The target is an acyl carrier protein from the Bacteroidota/Chlorobiota group, a small protein that carries growing chains during fatty acid synthesis. Its site is mostly helical, with exposed hydrophobic side chains lying beside acidic ones and polar loops at the edges. The binder is an antibody Fv.

Target sequence: MKEKIIGIMAEVFEMPINEFPTEITQGNIENWDSLKHLNLIVELEDAFDKSFEPEEIGEMTSMDKIIEMIEK

Starting Fv: VH: QVQLQQSGPRLVRPSQTLSLTCAISGDSVNTFAVAWSWIRQSPSRGLEWLGRTIWADRWHNDYAVSVKSRITVNPDTSRNQFTLQLNSVTPEDTALYYCARTSMLVMPGAFAYWGQGTLVTVSS VL: QSALTQPASVSGSPGQSITISCTGTSSDGIRLRRASWYQQHPDKAPKVLLYDNSKRPSGVSSRFSGSKSGNTASLTISGLQAEDQADYHCSSRANPLTLVFGGGTKLTVL

Binder residues carry H: for the heavy chain or L: for the light chain, and target residues have no prefix. Numbering runs sequentially along each chain and follows no antibody scheme. The site includes the hydrophobic V12, L35, L38, V42 and I57, and the acidic E11, D33, E43, E45, D46 and D49.

All structures and outcomes here are computed predictions, and no binding has been measured. Each design is made from the parent, the best sequence so far, and replaces it only by ranking higher.

## Design 1

What does H:H60->I/H:P108->D do to the starting Fv?

Result: The design ranks lower. In the parent, H:H60 in CDR-H2 rests against L35, and H:P108 in CDR-H3 against V42. The variant cannot be placed reliably, so its contacts are unknown. Aspartate may be unwelcome beside a valine surrounded by acids, but the change at H:60 could also be responsible.

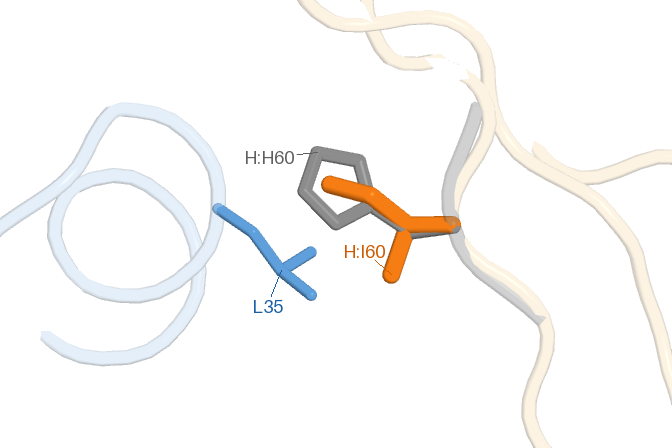
H:H60->I near L35, overlaid on the parent's pose, with the old side chain gray, the new one orange and the target's residues blue. Only one of the repeated predictions is pictured each time, with dashes for its possible hydrogen bonds; the text follows the consensus of the predictions, so the two can differ.

## Design 2

How does H:A56->I/L:R31->S fare?

Result: The predicted loss is large. H:A56 has no stable contact in the parent, whereas L:R31 in CDR-L1 forms salt bridges with E43 and D46. The variant's position is uncertain. Serine has neither the charge nor the reach of arginine, which is a plausible cause, although the added bulk of isoleucine may contribute.

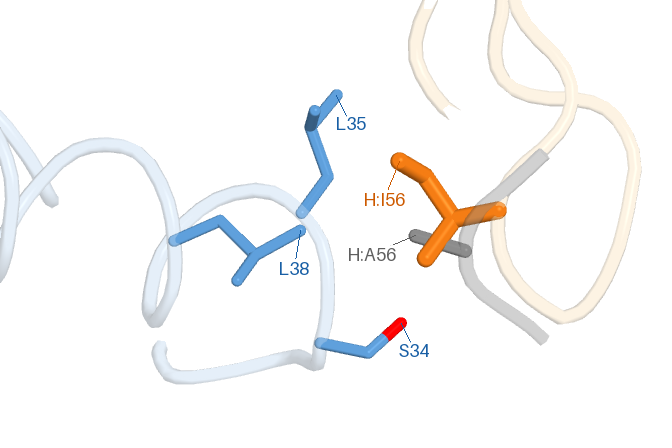
H:A56->I with target residues S34, L35 and L38.

## Design 3

What should we expect from L:R34->Y/L:P96->N?

Result: Predicted affinity decreases sharply. L:R34 in CDR-L1 pairs with D49, lies against E45 and D46, and hydrogen-bonds to the backbone of E45 and K50, while its own backbone bonds to D46. L:P96 in CDR-L3 sits against E11, V12 and E43. No dependable complex emerges for the variant, perhaps because it gives up both a positive charge and a nonpolar contact.

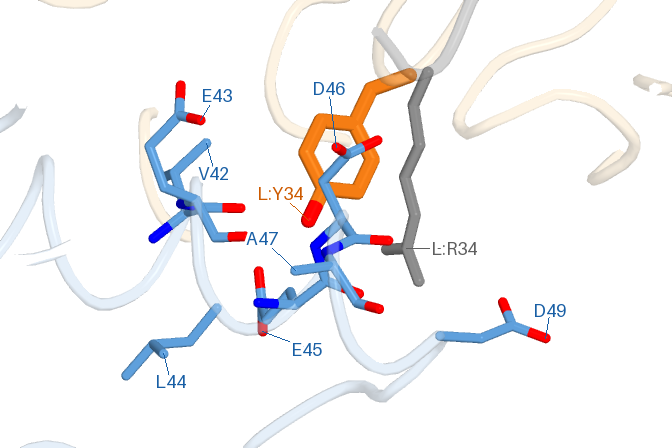
L:R34->Y overlaid on the parent's pose, near E45, D46 and D49.

## Design 4

Which way does H:D57->S/L:R34->L move the prediction?

Result: This pair ranks far lower. In the parent, H:D57 in CDR-H2 hydrogen-bonds to S34, and L:R34 engages the stretch from E45 to K50. The new contacts are unresolved, but a leucine side chain can form neither salt bridges nor hydrogen bonds, so it probably cannot stand in for the arginine.

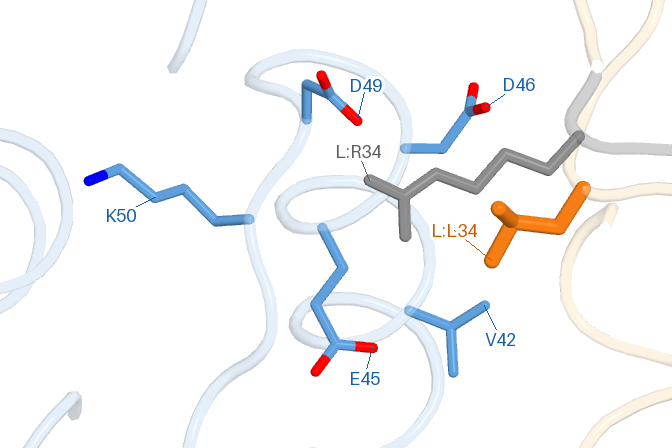
L:R34->L beside V42, E45, D46, D49 and K50.

## Design 5

What happens with H:D57->Y/L:R34->H/L:K55->L?

Result: The combination is computed to be strongly unfavorable. It replaces the partners of S34 and D49, along with L:K55 in CDR-L2, which hydrogen-bonds to S51. No trustworthy placement remains. Histidine is shorter than arginine and mostly uncharged at neutral pH, so it may suit the acidic patch poorly, though its effect cannot be separated from the others.

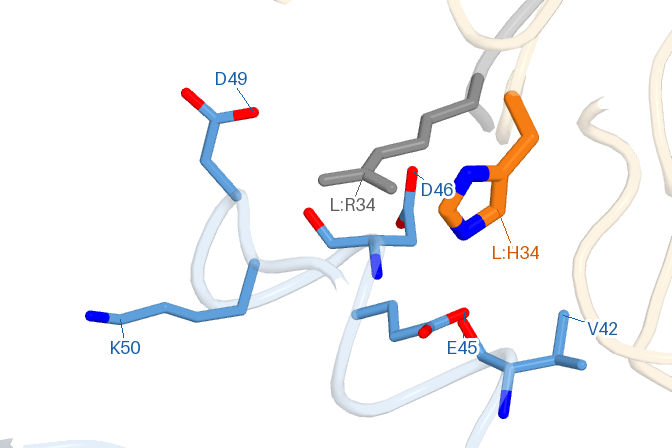
L:R34->H laid onto the parent's pose, with E45, D46, D49 and K50.

## Design 6

Where does H:A33->S/H:D57->S/H:R58->K rank?

Result: It ranks lower than the parent. Serine at H:57 loses the hydrogen bond to S34, and lysine at H:58 only grazes D33, where arginine makes a salt bridge. In CDR-H1, H:A33 brushes L38, and its replacement brushes L35 as well. The weakened polar contacts are the likely cost: keeping a charge does not guarantee keeping its salt bridge.

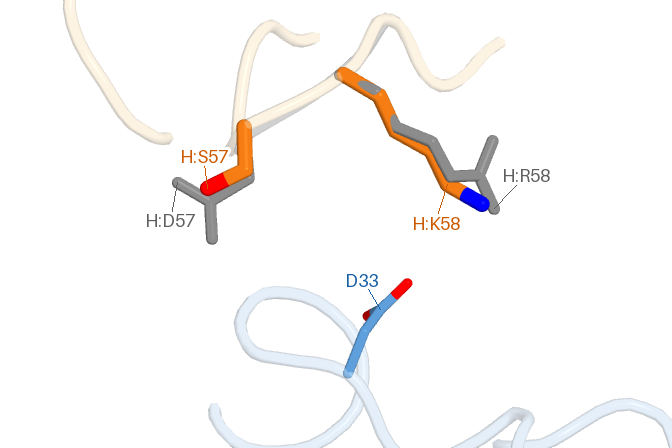
H:R58->K and H:D57->S near D33, with the parent laid onto the new pose.

## Design 7

Is H:H60->M/L:R34->L a gain or a loss?

Result: It is a large predicted loss. The parent's histidine touches L35 and its arginine pairs with D49, while the variant has no reliable arrangement to inspect. Leucine at L:34 now appears in large losses with different companions, which points toward that mutation without isolating it.

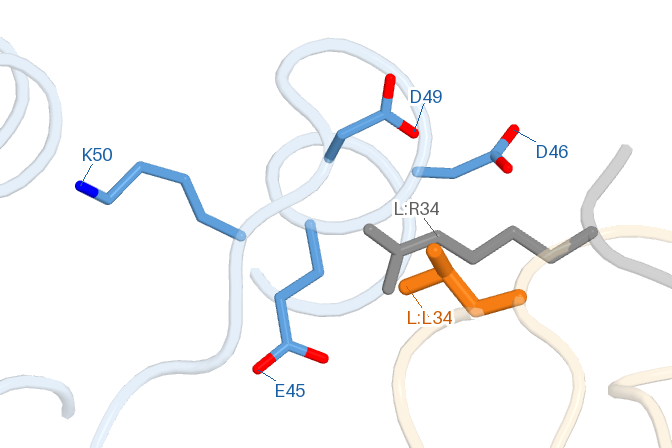
L:R34->L with E45, D46, D49 and K50.

## Design 8

What follows from H:P108->R/L:R34->K/L:P96->Y?

Result: Predicted affinity increases greatly, and this design becomes the parent. H:R108 exchanges proline's contact with V42 for a salt bridge to E45 and a hydrogen bond to the F52 backbone. L:K34 keeps the D49 bridge, the K50 backbone bond and the packing against E45, and trades its D46 contacts for a hydrogen bond to S51. L:Y96 still covers V12 and E43, but meets N39 in place of E11.

Elsewhere, H:A56 reaches S34, H:L105 reaches I57, and L:R33 pairs with D46 while releasing E11. L:R31 and L:R93 lose their bridges to E43. Lysine seems to preserve the chemistry needed at L:34, but the gain belongs to the mutations as a group.

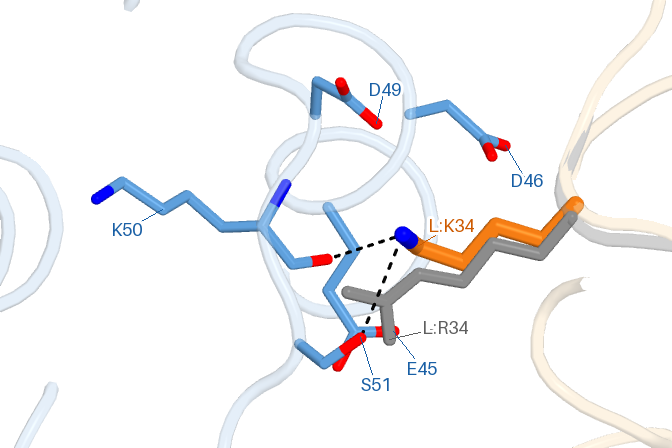
L:R34->K among E45, D46, D49, K50 and S51, with the earlier binder laid onto the new pose.

## Design 9

How does the prediction respond to H:M107->I/H:A112->D?

Result: The change is computed to be unfavorable. Neither CDR-H3 position holds a lasting contact with the target, before or after. Even so, L:R33 loses its salt bridge to D46 and L:K34 its hydrogen bond to S51. The effect appears indirect, possibly through loop shape or the added negative charge.

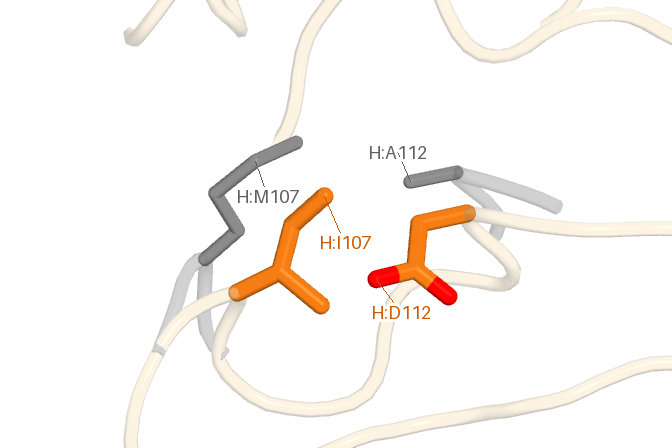
H:M107->I and H:A112->D, with no target residue close enough to draw.

## Design 10

What is the effect of H:A33->G/H:L105->Y?

Result: The design ranks far lower. H:33 stays in marginal contact with L38. Tyrosine at H:105 keeps leucine's contact with I57 and adds L38, while H:F32 loses its hold on L38. The light chain even gains hydrogen bonds to D46 and S51. These contacts do not readily explain so large a drop, and they show that added contacts need not improve a design.

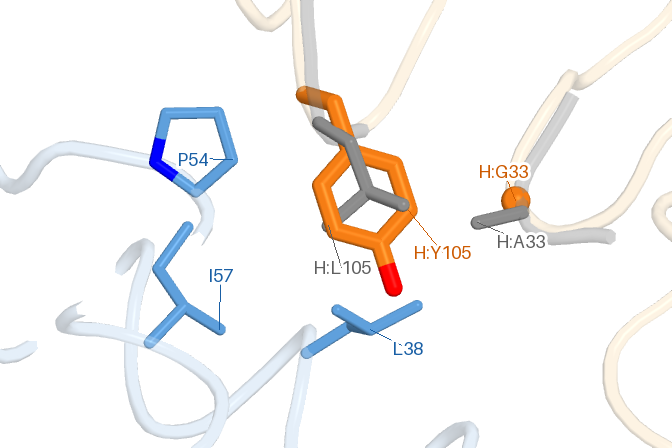
H:L105->Y and H:A33->G with L38, P54 and I57.

## Design 11

How does H:A33->Y/H:R108->M compare with the parent?

Result: Predicted affinity decreases steeply. Methionine still lies against E45 but gives up the salt bridge and the bond to the F52 backbone. Where alanine only skims L38, tyrosine presses against S34 and L38 and bonds to the S34 backbone, and H:F32 again loses L38. Either crowding in CDR-H1 or the change at H:108 could account for the loss.

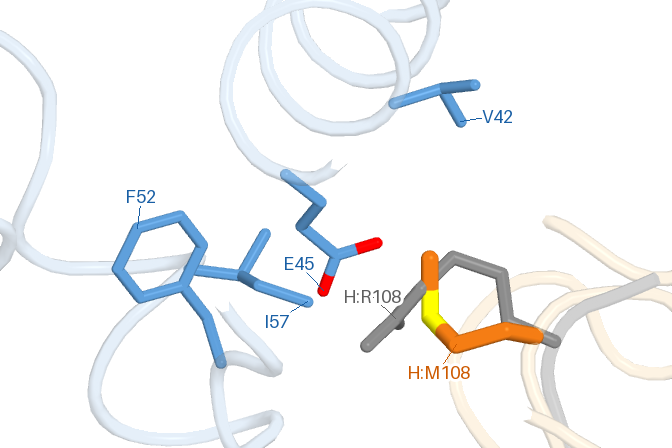
H:R108->M beside V42, E45, F52 and I57.

## Design 12

What comes of H:W55->Y/L:L99->W?

Result: There is a predicted gain, and both mutations are carried forward. Neither position, in CDR-H2 or CDR-L3, touches the target consistently in either design. The new contact is elsewhere, between L:Y96 and V42. The mutations may adjust how the loops are supported, but the contacts offer no direct explanation.

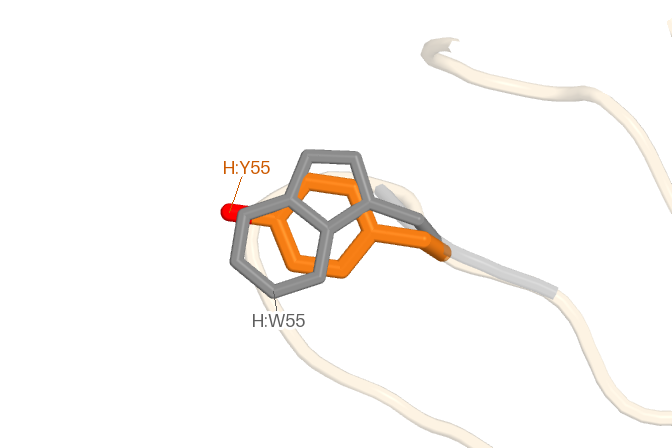
H:W55->Y, with no target residue near enough to show.

## Design 13

Does H:A56->S/L:R93->I rank higher or lower?

Result: It ranks lower. H:56 moves its contact from L35 to S34, while isoleucine at L:93 meets V42 as arginine does. H:F32 loses S34 and L38, and H:D57 loses its hydrogen bond to S34. Those losses may outweigh the new packing of H:A33 against L38 and the new salt bridges from L:R31 to E43 and L:K68 to D46.

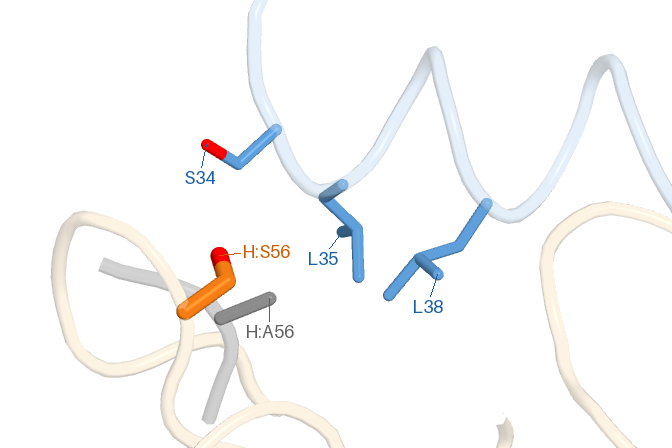
H:A56->S near S34, L35 and L38.

## Design 14

What would you predict for H:A56->W/L:K34->W?

Result: The pair is computed to be highly unfavorable. In the parent, H:A56 sits against L35, and L:K34 lies along E45 while bonding to S51 and the K50 backbone. The variant cannot be positioned with confidence. Tryptophan may be too large at H:56, and at L:34 it removes the positive charge, as every losing replacement there does.

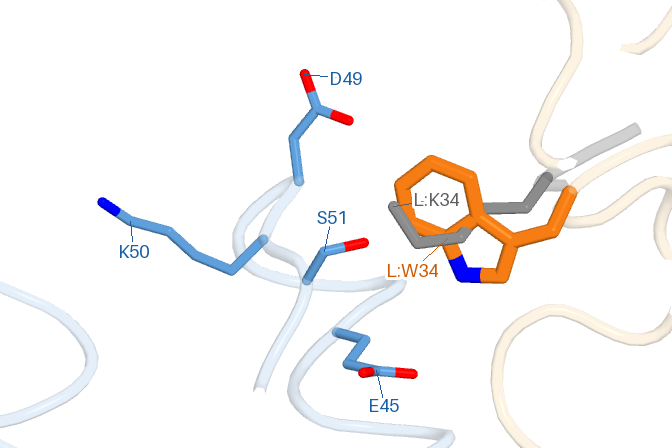
L:K34->W with E45, D49, K50 and S51.

## Design 15

How does H:R108->S/L:L97->T turn out?

Result: It ranks higher and becomes the parent. H:R108 bridges to E45 and touches I57, whereas serine makes no persistent contact. L:97 only brushes N39, as leucine or as threonine. The contacts do not explain the gain, but they show that the E45 bridge is dispensable here. In hindsight, this casts more suspicion on H:A33->Y in design 11.

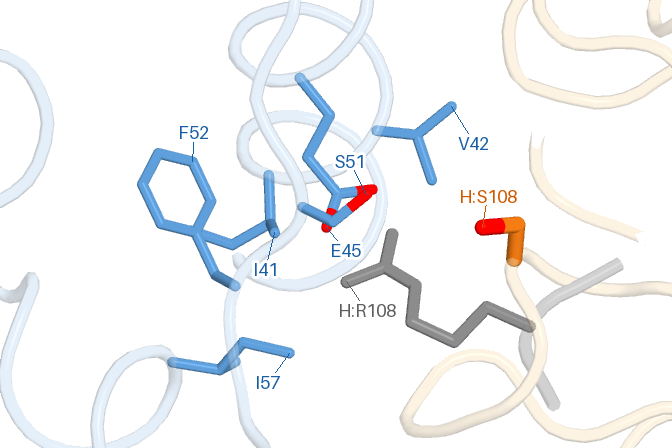
H:R108->S near V42, E45, F52 and I57.

## Design 16

Where does H:R52->Y/L:R31->P take the design?

Result: A large predicted loss follows. Proline at L:31 abandons the salt bridge to D46 and may also constrain CDR-L1. H:52 swaps a glancing contact with N39 for one with L35. Nearby, H:A56 and H:D57 lose packing against S34, and H:R58 against L35. New contacts from H:L105 to L38 and L:K55 to S51 apparently do not compensate.

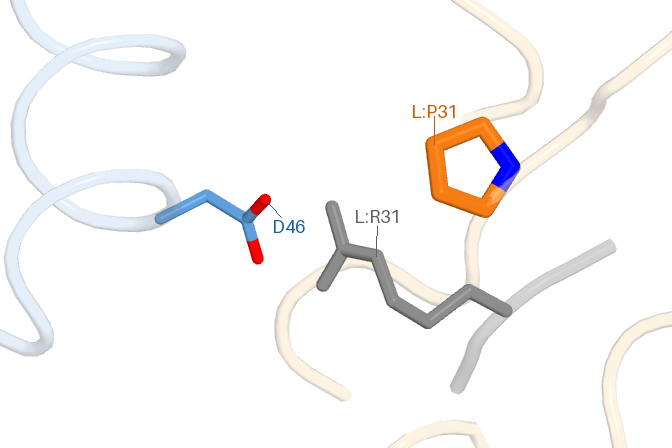
L:R31->P beside D46.

## Design 17

What does L:R33->W/L:R93->K bring?

Result: Predicted affinity decreases markedly. L:R33 forms salt bridges with E43 and D46, which tryptophan hardly contacts. Lysine at L:93 leaves V42 and just grazes N39. In the heavy chain, H:M104 gains L35 and H:F32 loses S34, while H:R58 parts from both L35 and the like-charged K36. Losing the salt bridges is a likely cause, though both mutations remove contacts.

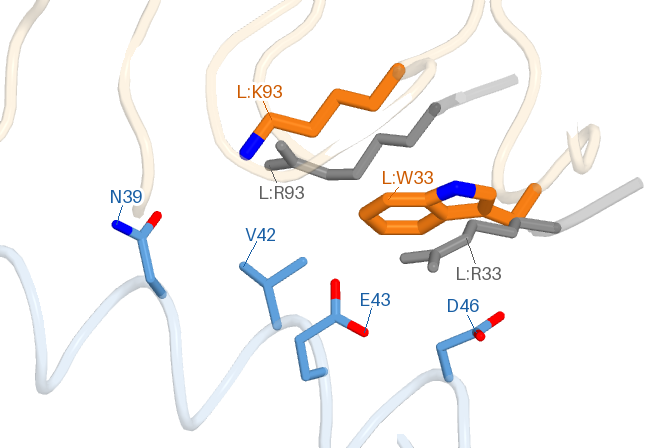
L:R33->W and L:R93->K with N39, V42, E43 and D46.

## Design 18

Which way does L:R31->M/L:R93->E go?

Result: This design ranks far lower. Methionine loses the D46 salt bridge, and glutamate at L:93 gives up V42 and sits close to E43. The Fv shifts on the target, bringing L:D52 near D46, although L:K34 finds a bridge to E43. Removing positive charge and setting acid against acid probably both count against it.

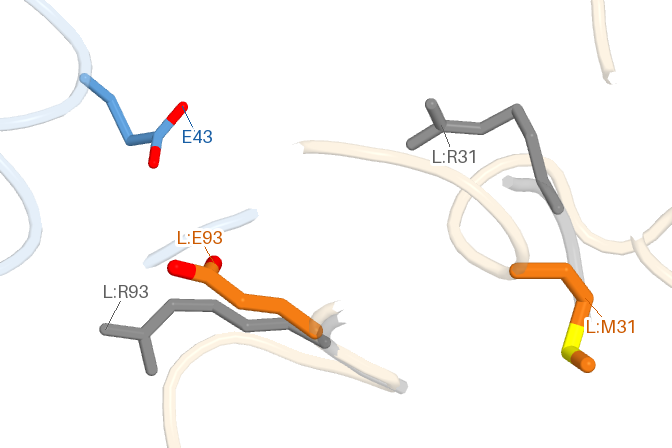
L:R93->E and L:R31->M near E43, with the parent laid onto the new pose.

## What the target wants

The best overall is design 15, which ranks far higher than the start and has a confidently predicted interface. Relative to the starting Fv, it carries H:W55->Y/H:P108->S/L:R34->K/L:P96->Y/L:L97->T/L:L99->W.

Final Fv: VH: QVQLQQSGPRLVRPSQTLSLTCAISGDSVNTFAVAWSWIRQSPSRGLEWLGRTIYADRWHNDYAVSVKSRITVNPDTSRNQFTLQLNSVTPEDTALYYCARTSMLVMSGAFAYWGQGTLVTVSS VL: QSALTQPASVSGSPGQSITISCTGTSSDGIRLRKASWYQQHPDKAPKVLLYDNSKRPSGVSSRFSGSKSGNTASLTISGLQAEDQADYHCSSRANYTTWVFGGGTKLTVL

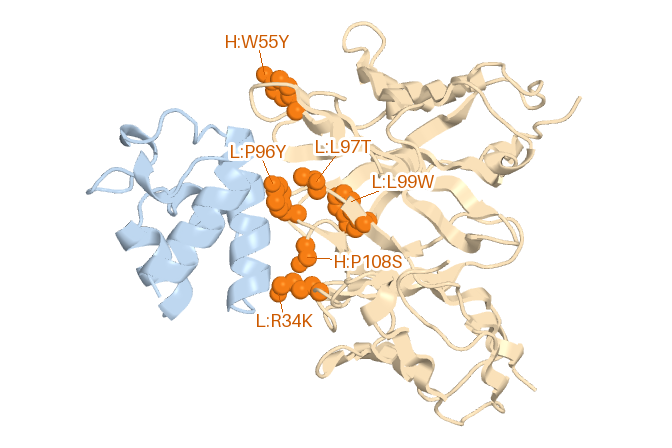
The whole final complex, with the target pale blue, the binder pale orange and the side chains that differ from the start as orange spheres.

Because every design combines mutations, preferences at single positions are inferences. The clearest is that the predictions favor a positively charged CDR-L1 facing the acidic stretch from E43 to D49. That means arginine at L:31 for D46, arginine at L:33 for E43 and D46, and lysine or arginine at L:34, where a long hydrogen-bond donor can reach the K50 backbone.

Over the hydrophobic surface, they favor L:Y96 across V12, N39, V42 and E43, with L:R93 against V42, and the nonpolar H:M104 and H:L105 against L38 and I57. H:I54, a small H:A56 and H:H60 surround L35. At that edge, H:F32 touches S34, H:D57 hydrogen-bonds to it, and H:R58 pairs with D33. H:108 needs no direct contact and accepts serine, while tyrosine at H:55 with tryptophan at L:99 appears to help indirectly.

The predictions disfavor neutralizing the basic residues of CDR-L1, adding acids at L:93 or in CDR-H3, and replacing the alanines at H:33 and H:56, especially with bulky side chains.